# Changing a nanobody's loops against an AraC family regulator

The surface this nanobody covers is built from helices and their connecting loops, with hydrophobic side chains lying among charged and polar ones. It belongs to an AraC family transcriptional regulator from Eubacteriales, and the sequence here may be just one domain of that protein.

Target: MFLDMLDLENTKRLNQYVSGQVETIKEIHSLMTSDLKRHYTIKELSKQYLMNTTTLKSVFKAVYGMPIASCMKEYRMKLASNMLLQEDKSISEIAAAVGYKSQSKFTSAFRDIFQILPTAYQKLYRNQ

Starting nanobody: QVQLQESGGGLVQAGGSLRLSCAASGRSSFPHQMGWYRQAPGKERELVATIIGVGYAEYADSVRGRFTIARDNAKNTVYLQMNSLNPEDTAVYYCNARLYDYSTGEFEDYWGQGTQVTVSS

Backbone model:
């Protein structure tokens, strides 16, 4: 991820006013990545961390450069990509491991991130 | 079941460099994510860097631009190149590995015993 230098400076000034919110956003990220089978809603996170939904979304995007759902999708797919190269497990088993109940939804998400299907990814990179 | 062995710590002058290594052994499964955490005296353990696969690395803001995490999949080893060290980097550095256990359906975290890094001014 690459940040514009002017946008970074503006984000730093805004973070001076909400530094505790930045730390809270990092805690939220840690929580979500710790248990991938648990799918938190913005409303649940807002209630648990006492931060209104508008602020939660905006501070998260400022810190991580993308919306919460996109960030978690990338994390899940990057883990899955490693598992595809190093495991003898089925696509459905790997999908379940990273929190997808449906193989078709997993496959769509994987293609959104990597621009190829999981099986094609295996074929291209497994013996590299 | 996964054993992690850190090496490469020691004493270095401010502005210097060290390279930490962490070799993973045990089960034949390859850890999906590896990383480094550190704990200074009187402080909580904090994330330094993580890597997923061959190229997805993330860094704590305090080390970005100075530290580089890299992974040698053939040796099942992760490295942390630490440049431009300052006394605030003094800590015990812990290797972490994250592996999915299909029998339990859970990700498991494994930790090394730590290696001391001391940066003198």
């Amino acid at each position: 991820m690459f940040l514009d230098m002017l946008d970074l400076e503006n984000t730093k000034r805004l973070n001076q006013y909400v530094s505790g919110q930045v730390e809270t956003i990092k805690e939220i990220h840690s929580l979500m990545t710790s248990d991938l089978k648990r799918h938190y809603t913005i409303k649940e996170l807002s209630k648990q961390y006492l931060m209104n939904t508008t602020t939660l979304k905006s501070v998260f995007k400022a810190v991580y450069g993308m919306p919460i759902a996109s960030c978690m999708k990338e994390y899940r797919m990057k883990l899955a990509s490693n598992m595809l190269l190093q495991e003898d497990k089925s696509i459905s088993e790997i999908a379940a491991a990273v929190g997808y109940k449906s193989q078709s939804k997993f496959t769509s998400a994987f293609r959104d991130i990597f621009q190829i299907l999981p099986t094609a990814y295996q074929k291209l990179y497994r013996n590299q | 079941q996964v054993q992690l062995q850190e090496s490469g710590g020691g004493l270095v002058q401010a502005g210097g460099s060290l390279r930490l290594s962490c070799a993973a052994s045990g089960r034949s499964s390859f850890p999906h994510q590896m990383g480094w955490y550190r704990q200074a005296p009187g402080k909580e353990r904090e994330l330094v860097a993580t890597i997923i696969g061959v190229g997805y690395a993330e860094y704590a803001d305090s080390v970005r631009g100075r530290f580089t995490i890299a992974r040698d999949n053939a040796k099942n080893t992760v490295y942390l190149q630490m440049n431009s060290l300052n006394p605030e980097d003094t800590a015990v550095y812990y290797c972490n590995a994250r592996l999915y256990d299909y029998s339990t359906g859970e990700f498991e975290d494994y930790w090394g015993q730590g290696t001391q890094v001391t940066v003198s001014s």

All structures and shifts in binding here come from computation, not experiment. A script picks the changes and applies each set to the best design so far. Numbering runs sequentially along each chain rather than by an antibody scheme, and CDR1, CDR2 and CDR3 are the binder's three recognition loops.

## I52->A/Y56->D/Y102->R

Q: Does I52->A/Y56->D/Y102->R weaken or strengthen binding to the target?

A: It sharply weakens predicted binding. In CDR2, I52 lies against target Y75, K78 and L79, and Y56 against K78. In CDR3, Y102 covers target M83, E87, K89 and E93. The variant has no reliable pose, plausibly because shrinking one side chain and swapping two rings for charges removes too much packing.

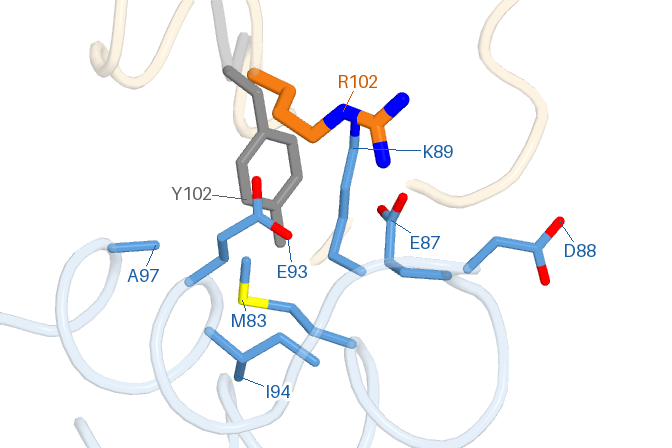
Y102->R overlaid on the earlier pose, with the old side chain gray, the new one orange, and target residues including M83, E87 and K89 blue. These views use one predicted model apiece and draw its polar contacts as dashes; the discussion ignores those that don't recur across predictions.

## S29->G/R98->K/G105->D

Q: Is S29->G/R98->K/G105->D better, worse or the same as the starting design?

A: Far worse, by prediction, with no dependable pose. Binder S29 only grazes target E87, but in CDR3, R98 hydrogen-bonds to target Y75 and the backbone of T33 and S34, while G105 bonds through its backbone to target K37. Lysine probably cannot reproduce arginine's branched network, though the other changes may contribute.

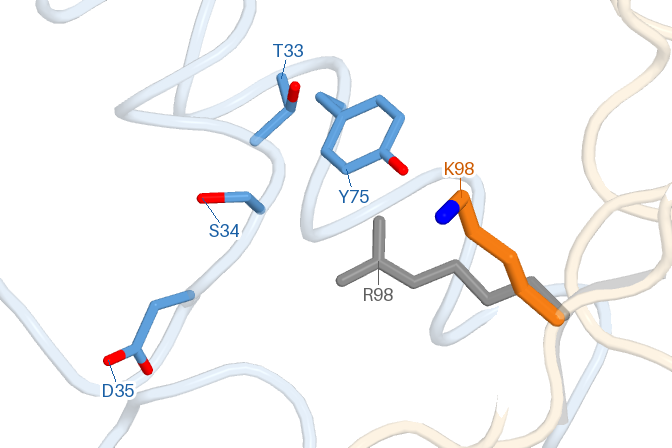
R98->K overlaid on the earlier pose, near target T33, S34 and Y75.

## P31->E/Y56->E/G105->D

Q: Does P31->E/Y56->E/G105->D reduce binding?

A: Yes, predicted binding drops steeply. Binder P31 in CDR1 brushes target N82 and Q86, while Y56 and G105 meet target K78 and K37 respectively. Acids near lysines sound attractive, but the variant cannot be placed with confidence. Charge may be a poor substitute for a ring's packing or glycine's flexibility.

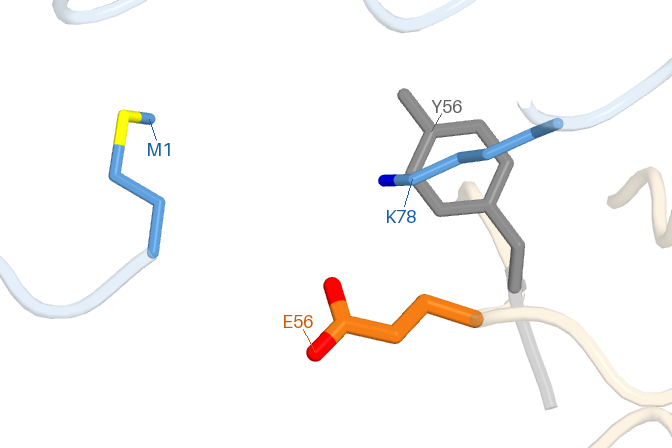
Y56->E overlaid on the earlier pose, with target M1 and K78.

## R98->K/Y102->D/F107->L

Q: Does R98->K/Y102->D/F107->L weaken or strengthen binding?

A: Neither; predicted binding is about steady, and the starting design stays. The pose is different, however. Binder K98 and D102 make no lasting contacts, and CDR3 position 107 leaves target L36 and L79 for L124. This result therefore says little about whether the original pose tolerates these changes.

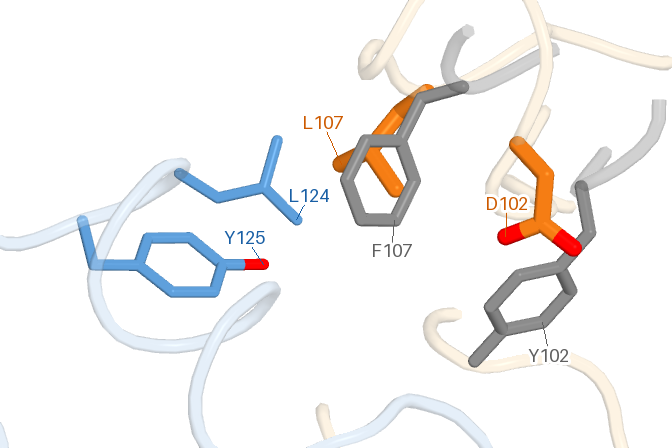
Y102->D/F107->L with target L124 and Y125, the old binder overlaid on the new pose.

## P31->L/I52->V/G105->L

Q: Is P31->L/I52->V/G105->L better, worse or the same for binding?

A: Much worse in the prediction, which settles on no clear pose. Valine shortens the side chain resting on target Y75, K78 and L79. The leucines replace proline and glycine, both strong influences on loop shape, so the backbone bond to target K37 may also suffer.

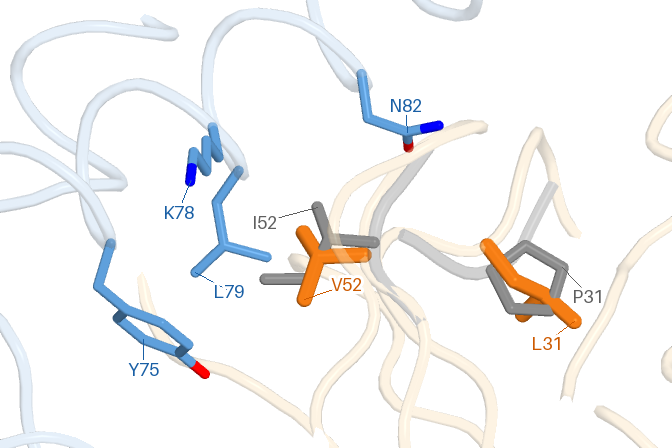
I52->V/P31->L overlaid on the earlier pose, near target Y75, K78, L79 and N82.

## Y56->R/R98->G/Y102->A

Q: Does Y56->R/R98->G/Y102->A reduce binding?

A: Yes, computed binding falls greatly, and no convincing pose emerges. The changes remove the arginine bonded to target T33, S34 and Y75, strip the ring from target M83, and put a positive charge near target K78. Any of these could hurt.

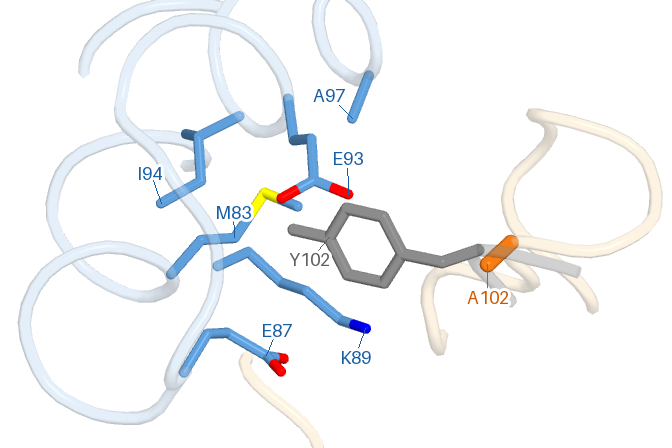
Y102->A overlaid on the earlier pose, near target M83, E87, K89 and E93.

## Y56->W/E106->R

Q: Does Y56->W/E106->R weaken or strengthen binding?

A: It strengthens predicted binding, and both changes carry forward. Binder W56 keeps the contact with target K78 and also reaches F114, suggesting that the larger ring buries more hydrophobic surface. CDR3 position 106 has no consistent contact before or after, though its charge reversal could still matter.

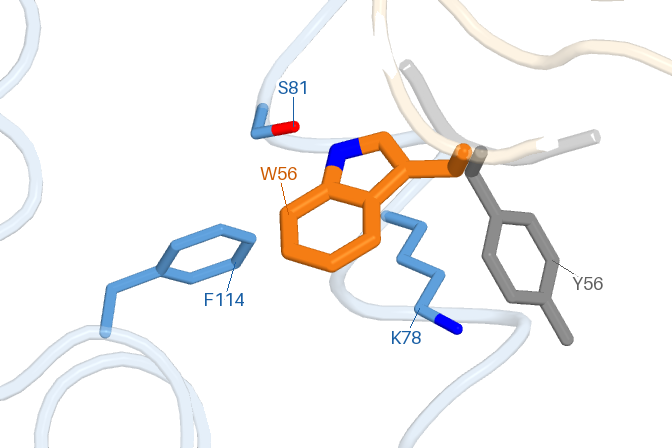
Y56->W with target K78, S81 and F114.

## H32->D/Q33->E/Y102->W

Q: Is H32->D/Q33->E/Y102->W better, worse or the same as the best design so far?

A: Better, by prediction, so all three changes stay. Binder W102 retains tyrosine's contacts and extends to target I94 and A97, while binder F107 gains target M83. In CDR1, E33 packs against and hydrogen-bonds to target Y75, as glutamine does. D32, however, gives up histidine's bonds to target N82 and E87 and sits near E87's like charge. The broader packing may outweigh that apparent cost, but no change is tested alone.

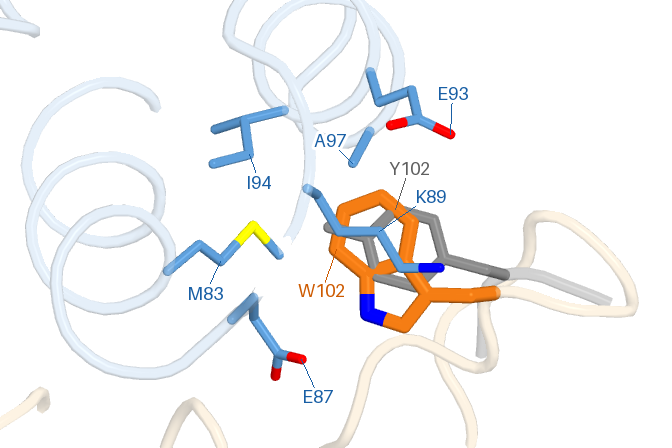
Y102->W with target M83, E87, K89, E93, I94 and A97.

## R98->H/Y100->G/F107->L

Q: Does R98->H/Y100->G/F107->L reduce binding?

A: Yes, the predicted loss is large, and the pose becomes uncertain. Binder Y100 hydrogen-bonds to target K37 and rests on M83 and A97, while F107 touches target L36 and M83. Removing both rings along with the R98 network probably costs CDR3 much of its hold.

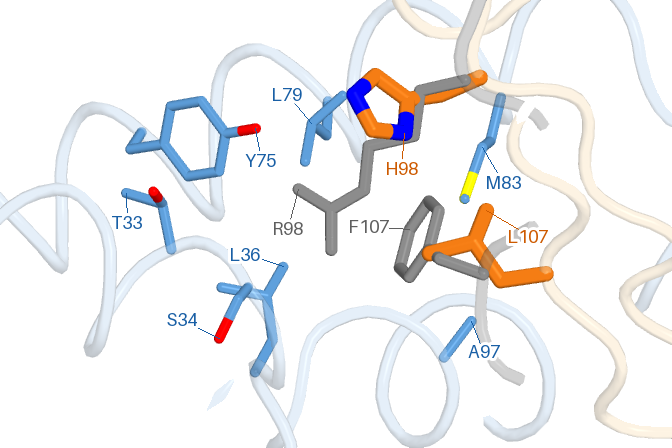
F107->L/R98->H overlaid on the earlier pose, near target S34, L36, Y75 and M83.

## I52->V/R98->K/F107->Y

Q: Does I52->V/R98->K/F107->Y weaken or strengthen binding?

A: It greatly weakens modelled binding, leaving no trustworthy pose. Each swap looks conservative, yet valine offers less surface to target Y75 and L79, lysine has fewer hydrogen-bond donors, and tyrosine brings a hydroxyl toward hydrophobic target L36 and M83. Small mismatches may add up.

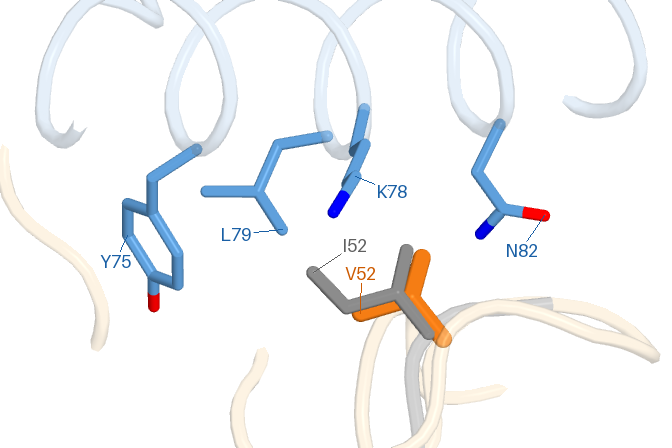
I52->V overlaid on the earlier pose, near target Y75, K78 and L79.

## P31->L/I52->P/G53->S

Q: Is P31->L/I52->P/G53->S better, worse or the same for binding?

A: Far worse, as computed. The pose shifts: S53 in CDR2 gains a backbone bond to target N82, and F30 in CDR1 settles onto target N82, M83 and E87. But binder L31 and P52 make no stable contact, and binder E33 loses target Y75. The new contacts apparently cannot replace those lost around Y75.

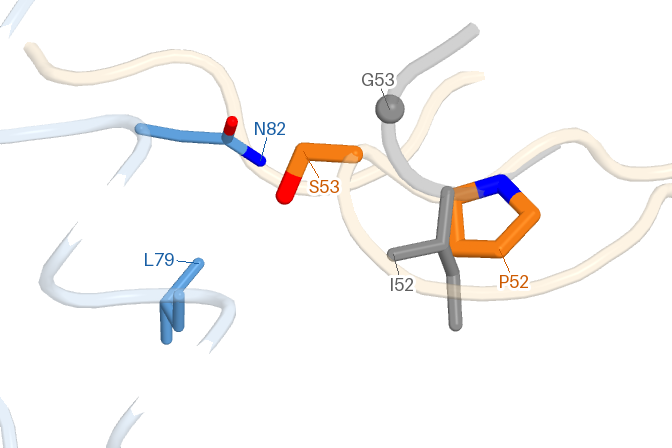
I52->P/G53->S with target L79 and N82, the old binder overlaid on the new pose.

## F30->Y/G53->D

Q: Does F30->Y/G53->D reduce binding?

A: Yes, predicted binding falls a long way, with no clear pose. Binder F30 and G53 only skim target Q86 and N82 respectively, so lost contacts hardly explain it. Position 53 may need glycine's small size or flexibility.

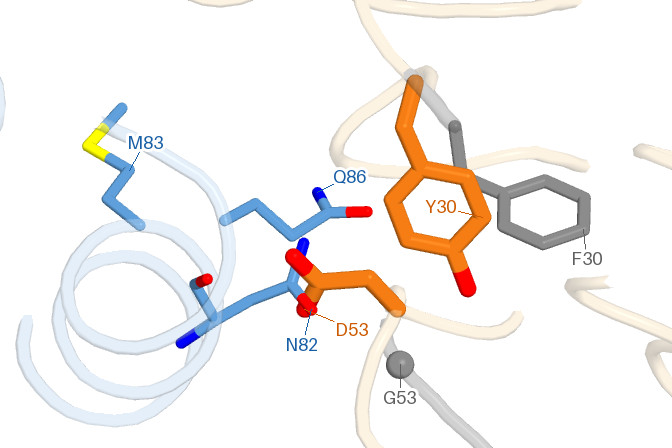
F30->Y/G53->D overlaid on the earlier pose, near target N82, M83 and Q86.

## E33->I/W102->Q

Q: Does E33->I/W102->Q weaken or strengthen binding?

A: It is expected to weaken binding severely, and the variant has no reliable placement. Isoleucine's side chain cannot hydrogen-bond to target Y75, and glutamine lacks the broad ring covering target M83, I94 and A97. Either loss could be responsible.

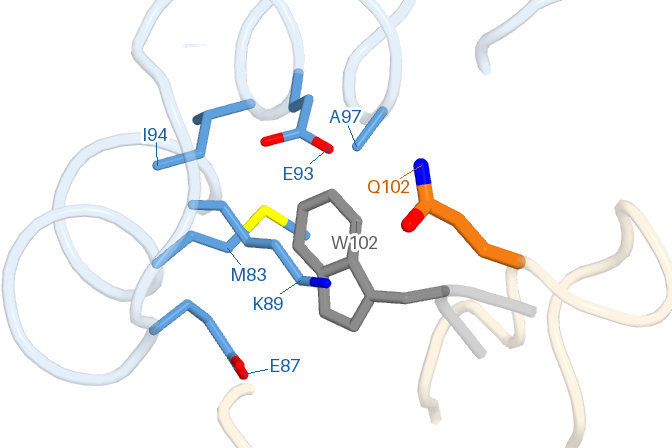
W102->Q overlaid on the earlier pose, near target M83, I94 and A97.

## D32->K/W56->Y/R98->H

Q: Is D32->K/W56->Y/R98->H better, worse or the same as the best design so far?

A: Much worse in the prediction, with the pose unresolved. Binder K32 might complement target E87, but Y56 gives up the ring that reaches target F114, and H98 is probably too short for arginine's bonds. Any benefit from the charge swap is hidden.

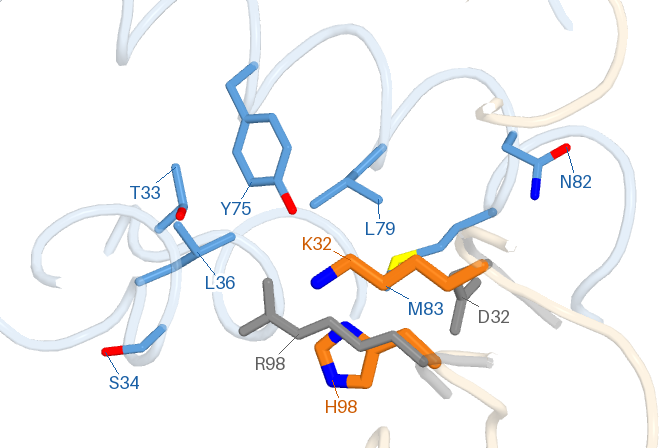
D32->K/R98->H overlaid on the earlier pose, near target T33, S34, Y75 and N82.

## F30->S/A57->T/L99->V

Q: Does F30->S/A57->T/L99->V reduce binding?

A: No, it increases predicted binding, and all three changes are kept. Binder F30 only brushes target Q86, and none of the new residues, one in each CDR, touches the target consistently. Their contacts do not explain the gain; an effect on loop shape is possible.

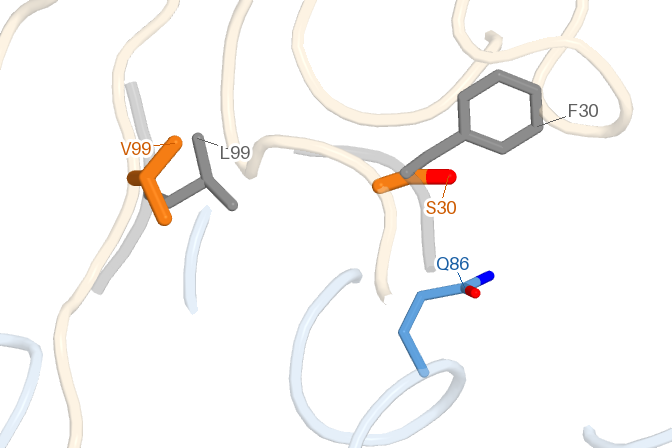
F30->S/L99->V with target Q86.

## W56->I/D101->N/W102->D

Q: Does W56->I/D101->N/W102->D weaken or strengthen binding?

A: It weakens computed binding heavily. The pose shifts, and binder I56 keeps target K78 but loses tryptophan's packing against F114 and its hydrogen bond to S81. Binder D102 trades broad packing for a salt bridge with target K89, close to the like charge of target D88. Position 101 stays out of steady contact. One salt bridge seems poor compensation for two large rings.

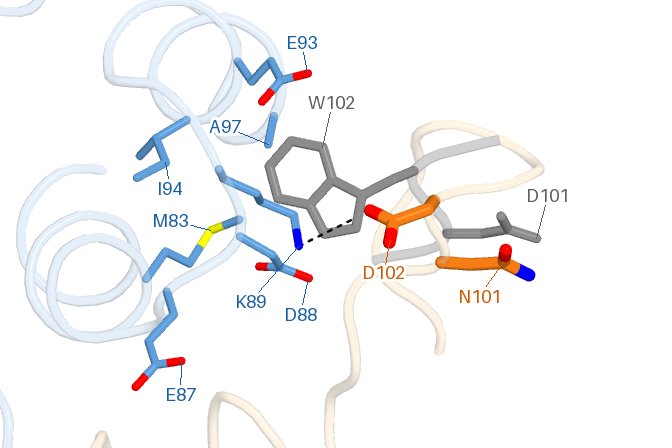
W102->D/D101->N with target M83, E87, D88 and K89.

## D32->T/E33->D/F107->L

Q: Is D32->T/E33->D/F107->L better, worse or the same for binding?

A: Far worse, by prediction. Binder T32 removes the like charge near target E87, but the shorter D33 scarcely reaches target Y75. Binder L107 leaves target L36 and M83, keeps L79, and gains Y75 and a backbone bond to S34. Despite other gains, including a salt bridge from binder R106 to target D35, the hydrogen bonds to target K37 and S81 disappear. Together, the losses probably dominate.

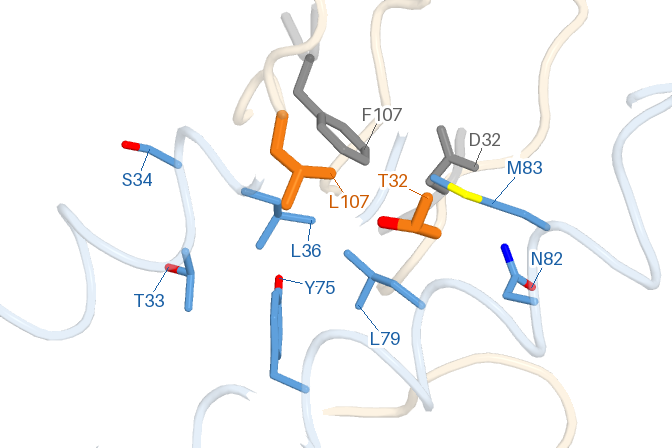
F107->L/D32->T with target S34, L36, Y75, L79 and N82.

## What this target wants from a binder

The best design overall combines F30->S/H32->D/Q33->E/Y56->W/A57->T/L99->V/Y102->W/E106->R. It is predicted to bind far better than the start, with a confidently modelled interface.

Final nanobody: QVQLQESGGGLVQAGGSLRLSCAASGRSSSPDEMGWYRQAPGKERELVATIIGVGWTEYADSVRGRFTIARDNAKNTVYLQMNSLNPEDTAVYYCNARVYDWSTGRFEDYWGQGTQVTVSS

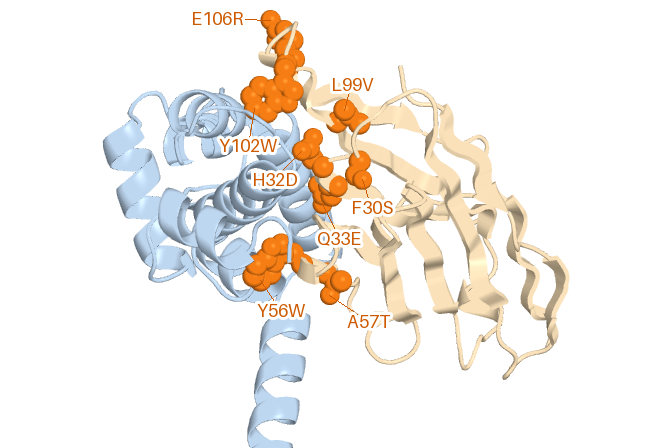
The final complex, with the target pale blue, the binder pale orange, and side chains that differ from the start as orange spheres.

The predictions favor large aromatic side chains at two binder positions: W56 against target K78 and F114, and W102 across target M83, E87, K89, E93, I94 and A97. They also favor keeping isoleucine at 52 against target Y75, K78 and L79, tyrosine at 100 against target M83 and A97, and phenylalanine at 107 against target L36, L79 and M83.

The favored polar contacts appear to depend on reach and geometry. Binder R98 links target Y75 to the backbone of T33 and S34, and binder E33 is long enough to bond to Y75 too. Binder Y100 and the G105 backbone hold target K37, while the unchanged binder E58 forms a salt bridge with target K78.

The predictions disfavor trading interface rings for charges, shortening binder positions 33, 52 or 98, and replacing P31, G53 or G105. Binder D32 remains beside a like charge, so its presence is no evidence that an acid suits that spot. Every variant carries several changes, which makes each of these single-position preferences an inference.